# Mutations in an antibody Fv modelled against a HicB-like antitoxin

The target is the HicB-like antitoxin of toxin-antitoxin system domain-containing protein from Microvirga aerophila.

Target sequence: METIRLIVEKITLGEETAARVWSPDCSGLGIIAKSHEEAVTLANRAVADLRKSRGQDRPYETVVLRSTSDLSRRRRPGPQPLHR

Starting Fv, numbered sequentially along each chain: VH: EVQLVESGGGLVQPGGSLRLSCAASGFSVSSYAIHWVRQAPGKGLEWVASISLRGGSTSYADSVKGRFTISADTSKNTAYLQMNSLRAEDTAVYYCARGHLSYIIINGPGSYMGYWGQGTLVTVSS VL: DIQMTQSPSSLSASVGDRVTITCRASQSISYNLAWYQQKPGKAPKLLIYSADLLESGVPSRFSGSRSGTDFTLTISSLQPEDFATYYCQQAYFFSPTITFGQGTKVEIK

Predicted complex (target, then binder):
Amino acid sequence: METIRLIVEKITLGEETAARVWSPDCSGLGIIAKSHEEAVTLANRAVADLRKSRGQDRPYETVVLRSTSDLSRRRRPGPQPLHR
Amino acid sequence: EVQLVESGGGLVQPGGSLRLSCAASGFSVSSYAIHWVRQAPGKGLEWVASISLRGGSTSYADSVKGRFTISADTSKNTAYLQMNSLRAEDTAVYYCARGHLSYIIINGPGSYMGYWGQGTLVTVSS
Amino acid sequence: DIQMTQSPSSLSASVGDRVTITCRASQSISYNLAWYQQKPGKAPKLLIYSADLLESGVPSRFSGSRSGTDFTLTISSLQPEDFATYYCQQAYFFSPTITFGQGTKVEIK
């Protein structure tokens, strides 16, 4: 089972609040939407479309993450790489 | 308040040229796709051209390829449609539209047209 | 090119009627479809995007649905301001072109 991580961030676009979605696991995915819920809905649809266009037909699931800090949880970093 | 105002329409002879402007306010043309859509008298909607500066792309309907050029000037927050070699079948009201907020592929055109100008009439007649 | 075939081309209805308009895509476009309303002398107005998502400010009597390549716009209880022409538009982002259906005119009976 392949996992596609959806990074959902709150942003400001002009004077509007919006949600932005990108994925380290799905190249070219970029969504801006008016709310978190809409952003996830559109992102799930876009992931399906992108994978189909690329011939990627293996089973997958999407996982919603709220920040890039959640990405570092999936790797085993070396000893204290962020401290200077 | 998103606004789009088209200008530059008018009467032109076949083979002539015309440049349409789409002045945008309430958003930056660098951040959203801009589309031109035309409607001949009594007819339906026909997509003409799109530009996405963020995506670095332009696209055109086959009926206008090689004759029309879409562009944008970020310093004036304005998109343009340069129309050359005009034909009678190019007679239409020309609308510009801003792509909807949804942006599925970062370098592709925003496909849904959430905001529209009021249109400018182009008449190509002898 | 992806062809969008609307049906019917026109219909007559009374205030309060349930109205359905169908749009068929010539190939799969997933959920990538919009519905627009246009009144005479006015620019089109976006009603529905991504097949079933309602644009802000659009009354809840409008809804969209998808079954394969068949898409439906439904007006649950027609109001006087809903007499207009309706267009579907494919938005398949792998298509190099954008295509509208031919339109459906909704007239007062």

All structures and binding outcomes here come from computational prediction, and none has been measured.

## CDR loops at the target helix and strand

Light-chain Phe93Ile is predicted to strengthen binding relative to the starting design and becomes the baseline. In CDR-L3, the phenylalanine packs against target Asp49 and Leu50, whereas the smaller, branched isoleucine keeps only Asp49. Light-chain Asn32 also loses its hydrogen bond to Asp49, so the contacts do not account for the gain.

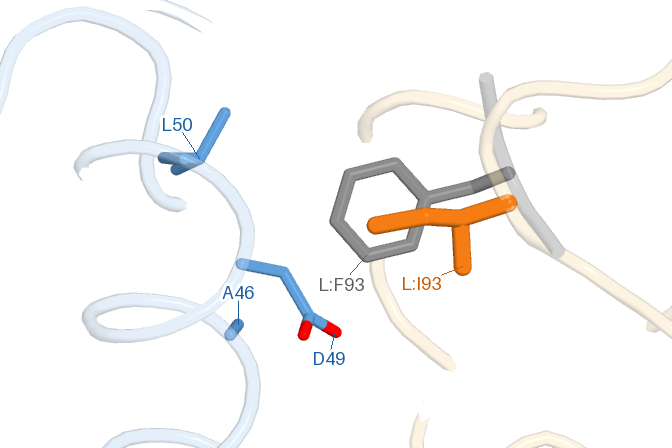
Light-chain Phe93Ile near target Ala46, Asp49 and Leu50, with the old side chain gray, the new one orange and target residues blue. Each close-up shows one of several predicted models, with close polar atoms joined by dashes; the discussion ignores those that don't recur across predictions.

Heavy-chain Ile104Tyr/light-chain Ser30Gly is predicted to boost binding, and both mutations join the baseline. In CDR-H3, Tyr104 retains the isoleucine's packing against target Ala46 but not Ile31. In CDR-L1, Gly30 gives up the serine's hydrogen bond to target Asp49, while light-chain Asn32 regains its own and light-chain Ser28 bonds to target Lys52. Removing the side chain may let these neighbors settle against the helix, although neither mutation can be credited alone.

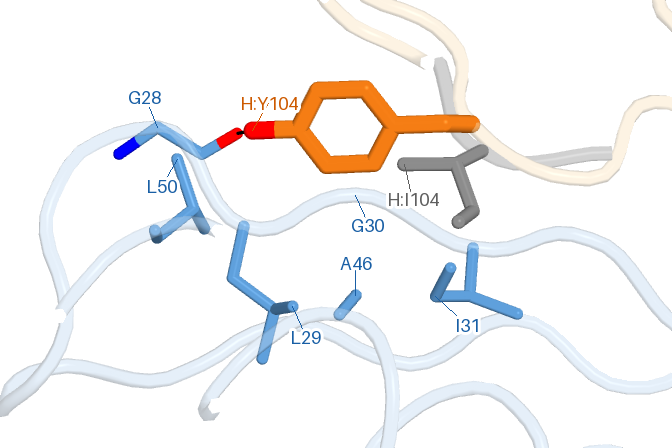
Heavy-chain Ile104Tyr with target Gly28, Leu29, Gly30, Ile31, Ala46 and Leu50.

Heavy-chain Arg98Lys leaves predicted binding essentially unchanged, and the baseline stands. The positive charge at the base of CDR-H3 is preserved, and neither residue contacts the target consistently. Elsewhere, heavy-chain Tyr32 gains a hydrogen bond to target Glu16 and light-chain Ser56 loses one to target Lys34, changes that may offset each other.

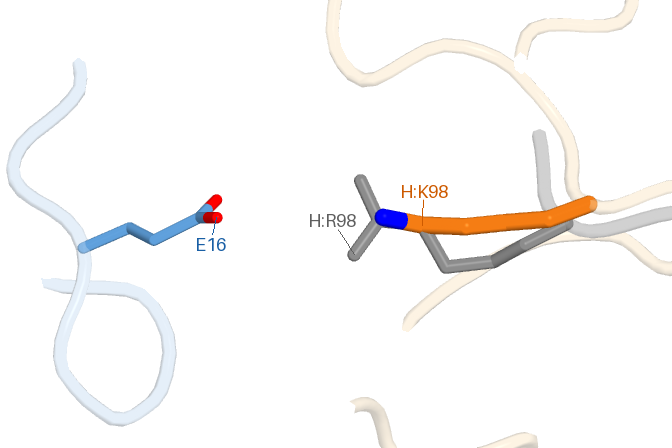
Heavy-chain Arg98Lys with target Glu16.

Heavy-chain Arg54Gln/Leu101Pro also makes little difference to predicted binding and is not retained. Position 54, in CDR-H2, has no stable target contact with either residue. In CDR-H3, Leu101 packs against target Lys34, while the shorter proline only grazes Ile32 and Lys34. The Fv shifts, bringing heavy-chain Ile105 against target Pro79 and light-chain Glu55 into a salt bridge with Lys34, which may compensate.

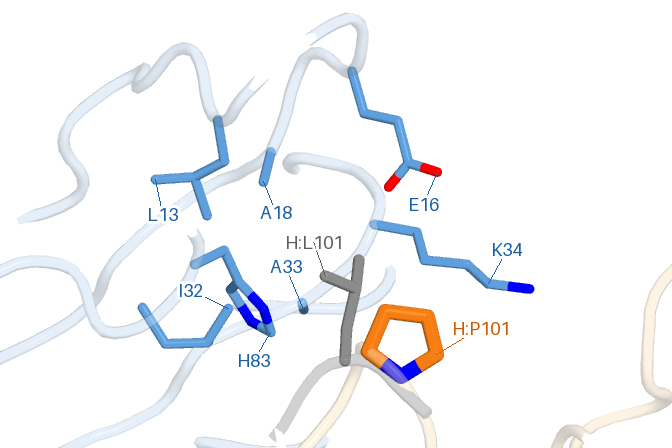
Heavy-chain Leu101Pro with target Leu13, Glu16, Ala18, Ile32, Lys34 and His83.

With heavy-chain Tyr104Leu/Ile106Gln, predicted binding stays level, so the baseline is kept. Leu104 packs against target Ile31 in place of the tyrosine's Ala46, and heavy-chain Leu101 picks up target Ile32. Ile106 only brushes target Gly28, and the polar glutamine is similarly loose beside Gly28, Gly30 and Leu50. The variant appears to exchange one nonpolar contact for another without securing position 106.

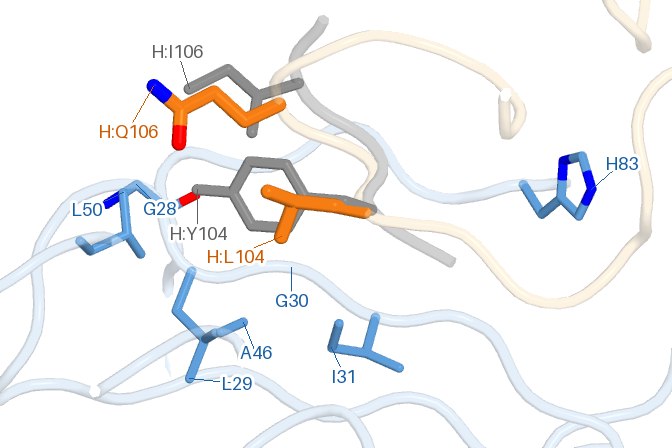
Heavy-chain Tyr104Leu/Ile106Gln with target Gly28, Leu29, Gly30, Ile31, Ala46, Leu50 and His83.

## Light-chain loops and the adjoining CDR-H3

Light-chain Leu54Ile/Phe94Tyr is predicted to weaken binding and is discarded. In CDR-L2, the change at 54 removes a marginal contact with target Lys34. In CDR-L3, Tyr94 keeps the phenylalanine's packing against target Leu50 and Ser53 and adds a hydrogen bond to Arg54, but loses Asp49. An exposed hydrogen bond may be a poor exchange for that packing, though the two mutations are not separated.

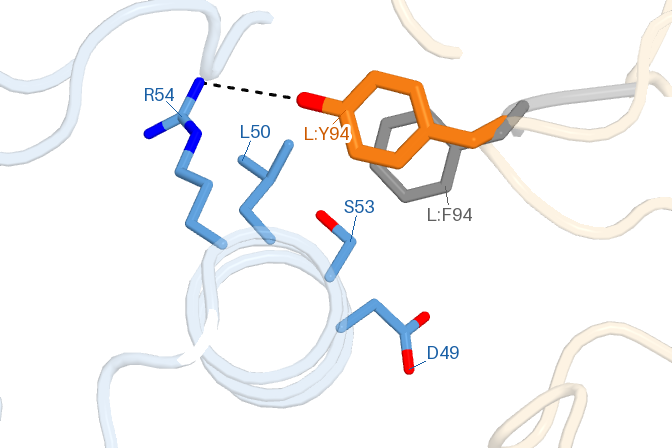
Light-chain Phe94Tyr with target Asp49, Leu50, Ser53 and Arg54.

Light-chain Gly30Asn/Asp52Gly is predicted to diminish binding sharply, and the baseline holds. Asn30 packs against and hydrogen-bonds to target Asp49, which glycine scarcely reaches, but the bonds from light-chain Ser28 to Lys52 and Asn32 to Asp49 disappear. Gly52 removes the CDR-L2 salt bridge to target Arg45. Either change could be costly, and new contacts from heavy-chain Tyr32 to target Glu16 and Leu101 to Ala18 do not make up the loss.

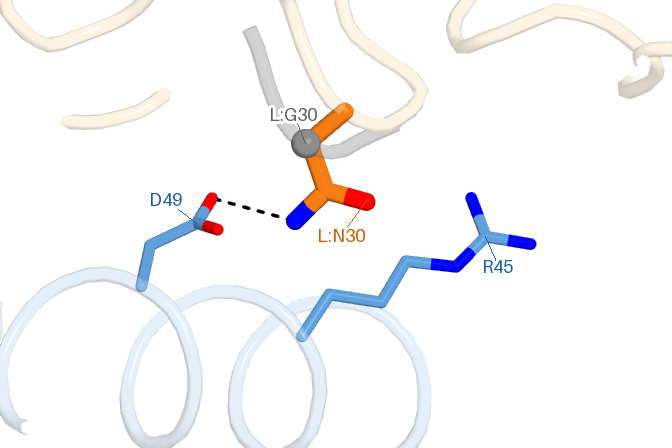
Light-chain Gly30Asn with target Arg45 and Asp49.

Heavy-chain Val29Ile/Tyr103Ser has no appreciable effect on predicted binding and is set aside. Position 29, in CDR-H1, makes no lasting target contact either way. Tyr103 lies loosely between the target's Gly30–Ile32 segment and helix residues Leu42, Arg45, Ala46 and Asp49. Ser103 instead forms a backbone-to-backbone hydrogen bond with Ile32, against which heavy-chain Leu101 now packs. The tyrosine ring therefore seems dispensable.

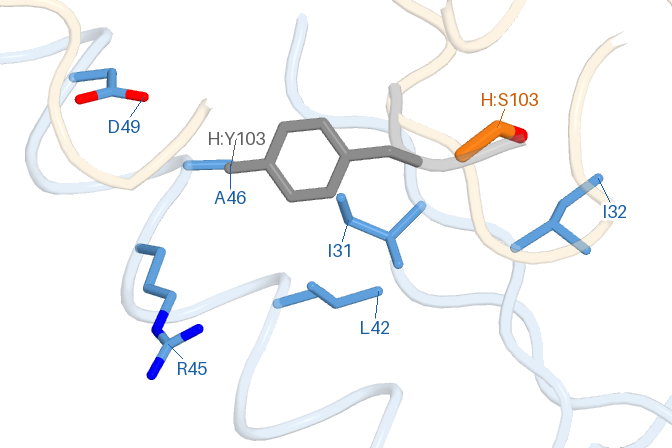
Heavy-chain Tyr103Ser with target Ile31, Ile32, Leu42, Arg45, Ala46 and Asp49.

Light-chain Gly30Thr on its own is predicted to weaken binding greatly and is not adopted. Like asparagine, threonine packs against target Asp49 and hydrogen-bonds to it, and again light-chain Ser28 and Asn32 lose their bonds to the helix. Added packing between heavy-chain Leu101 and target Ile32 does not compensate. The repeated pattern suggests that a side chain at 30 gains its contact at the expense of a better CDR-L1 arrangement.

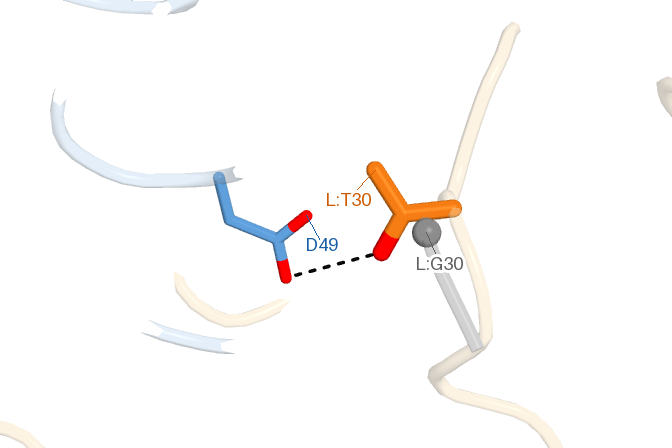
Light-chain Gly30Thr with target Asp49.

## CDR-H3 and the light-chain framework

Heavy-chain Tyr103Arg/light-chain Tyr49Glu is predicted to diminish binding severely and is dropped. In the baseline, framework Tyr49 packs against target Glu38 and hydrogen-bonds to it. Glutamate would put a like charge beside Glu38, and Arg103 could similarly face target Arg45. Repulsion is plausible at both sites, but the variant has no reliably modelled binding position in which to check it.

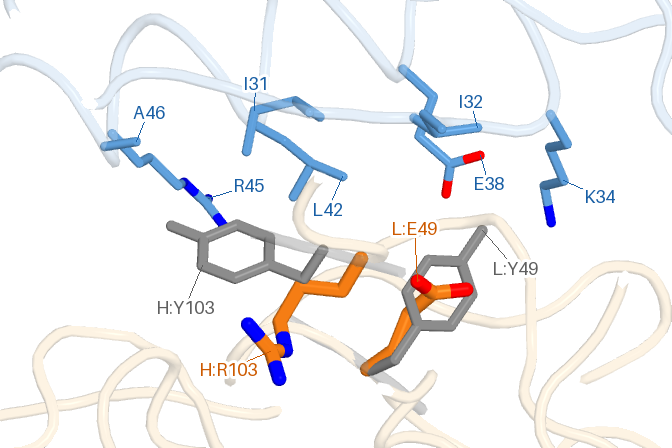
Heavy-chain Tyr103Arg/light-chain Tyr49Glu with target Ile31, Ile32, Lys34, Glu38, Leu42, Arg45 and Ala46.

For heavy-chain Tyr103Phe, predicted binding is about equal to that of the baseline, which remains in place. Phenylalanine replaces the tyrosine's glancing contacts with packing against target Ile32 and the same backbone hydrogen bond that serine makes. The hydroxyl appears unnecessary, and the backbone bond brings no evident gain in either variant.

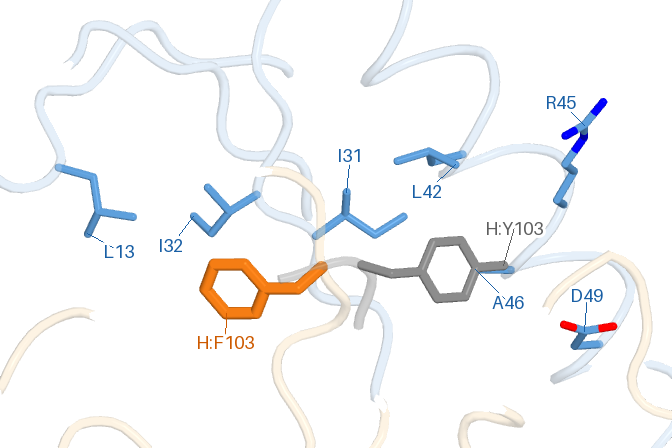
Heavy-chain Tyr103Phe with target Leu13, Ile31, Ile32, Leu42, Arg45, Ala46 and Asp49.

Heavy-chain Gly26Ser/light-chain Tyr49Phe is predicted to weaken binding markedly and is not carried forward. The complex cannot be modelled with confidence. Phenylalanine keeps the ring but lacks the hydroxyl that can bond to target Glu38, making it the likelier cause. Heavy-chain Gly26 has no stable target contact, although serine there could alter the shape of CDR-H1.

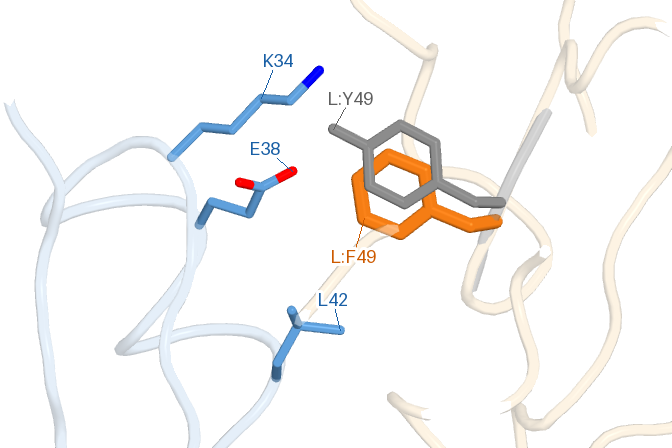
Light-chain Tyr49Phe with target Lys34, Glu38 and Leu42.

Light-chain Tyr49Leu alone is predicted to diminish binding steeply, leaving the baseline as it is. Leucine packs against target Leu42 and forfeits both the packing and the hydrogen bond with Glu38. Light-chain Leu53 moves from target Glu38 to Thr41, and light-chain Ser56 loses its bond to target Lys34. Heavy-chain His100 engages Lys34 and Glu38 without rescuing the variant. Tyr49 thus appears to anchor this polar patch in a way that nonpolar packing cannot.

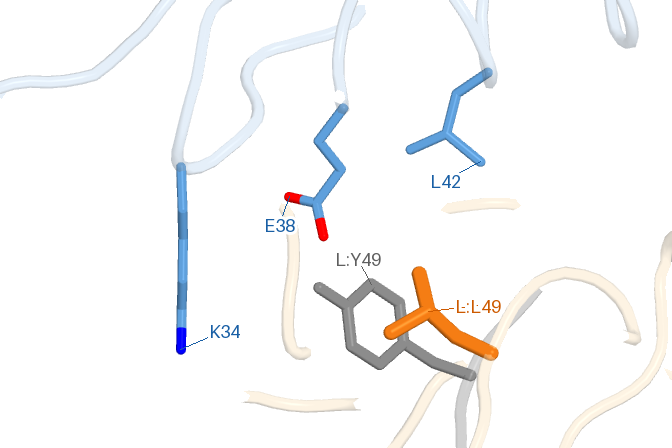
Light-chain Tyr49Leu with target Lys34, Glu38 and Leu42.

Heavy-chain Tyr104Phe/light-chain Tyr49Leu is likewise predicted to weaken binding greatly and is rejected. No dependable binding position emerges, so it is unknown whether Phe104 keeps the tyrosine's packing against target Ala46. Because Tyr49Leu causes a large predicted loss by itself, the result says little about the hydroxyl at 104.

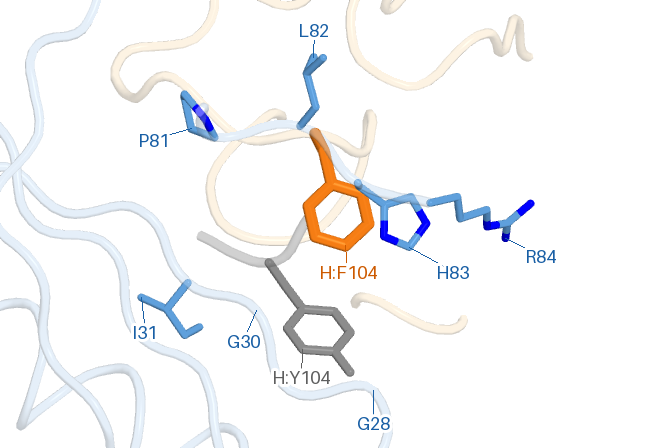
Heavy-chain Tyr104Phe, overlaid on the baseline pose, with target Gly28, Gly30, Ile31, Pro81, Leu82, His83 and Arg84.

Heavy-chain Tyr103Gly/Ile106Phe is predicted to strengthen binding and becomes the baseline. Gly103 replaces the loosely held ring and forms the backbone hydrogen bond with target Ile32. Phe106 packs across target Gly28, Leu29 and Gly30, a loop that isoleucine hardly reaches. Heavy-chain Leu101 gains target Ile32 and light-chain Glu55 forms a salt bridge with target Lys34, while light-chain Leu53 loses Glu38. Since the backbone bond also appears in neutral variants, a flat ring against this glycine-rich loop is an attractive explanation, but neither mutation is tested alone.

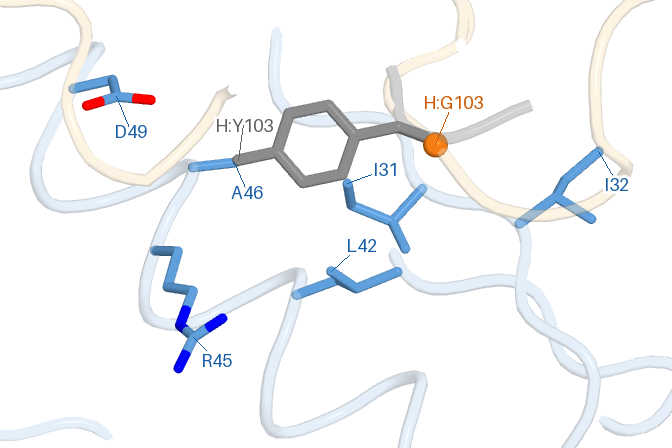
Heavy-chain Tyr103Gly with target Ile31, Ile32, Leu42, Arg45, Ala46 and Asp49.

## The resulting interface

This last baseline is the best design overall, combining heavy-chain Tyr103Gly/Ile104Tyr/Ile106Phe with light-chain Ser30Gly/Phe93Ile. Its interface is modelled with confidence, and it is predicted to bind far more strongly than the starting Fv.

Final Fv: VH: EVQLVESGGGLVQPGGSLRLSCAASGFSVSSYAIHWVRQAPGKGLEWVASISLRGGSTSYADSVKGRFTISADTSKNTAYLQMNSLRAEDTAVYYCARGHLSGYIFNGPGSYMGYWGQGTLVTVSS VL: DIQMTQSPSSLSASVGDRVTITCRASQSIGYNLAWYQQKPGKAPKLLIYSADLLESGVPSRFSGSRSGTDFTLTISSLQPEDFATYYCQQAYIFSPTITFGQGTKVEIK

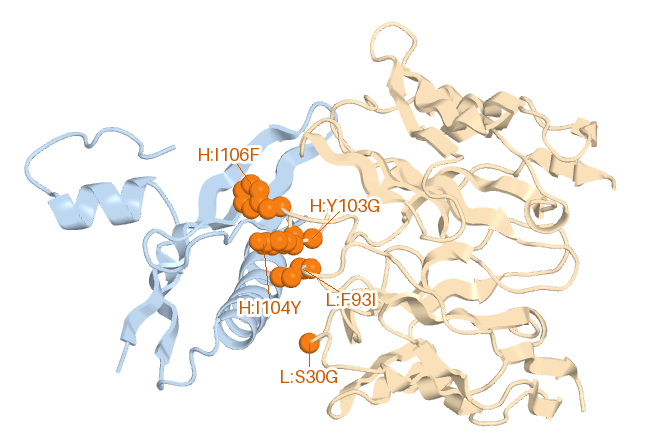
The final complex, with the target pale blue, the Fv pale orange and side chains that differ from the start shown as orange spheres.

Along the target's Gly28–Lys34 loop and strand, the predictions favor a CDR-H3 that combines backbone pairing with nonpolar packing. Heavy-chain Gly103 and Ile105 bond to the backbone of target Ile32 and Gly30, and heavy-chain Leu101 covers target Ala18, Ile32 and Lys34. Heavy-chain Tyr104 and Phe106 lie over the loop, with Tyr104 also bonding to the backbone of Gly28. Position 103 needs no bulk, and aromatic residues at 104 and 106 are favored, though each arrives with a partner mutation.

At the target's charged residues, the predictions favor complementary polar groups. The clearest preference is for light-chain Tyr49, whose ring and hydroxyl suit target Glu38 and which also bonds to Lys34 in the final model. Heavy-chain Ser102 bonds to Glu38 as well, and light-chain Glu55 and Ser56 engage Lys34. Target Arg45 is met by light-chain Tyr31, Ser50 and an acidic Asp52, whose individual contribution is not isolated.

Farther along the helix, the predictions favor glycine at light-chain 30, with Ser28 and Asn32 bonding to target Lys52 and Asp49, and nonpolar Ile93 and Phe94 packing nearby. They argue against replacing light-chain Tyr49 or placing threonine, and probably asparagine, at light-chain 30. More tentatively, they disfavor removing the charge at light-chain 52 or adding a hydroxyl at 94. A new hydrogen bond is not enough when it displaces the contacts around it.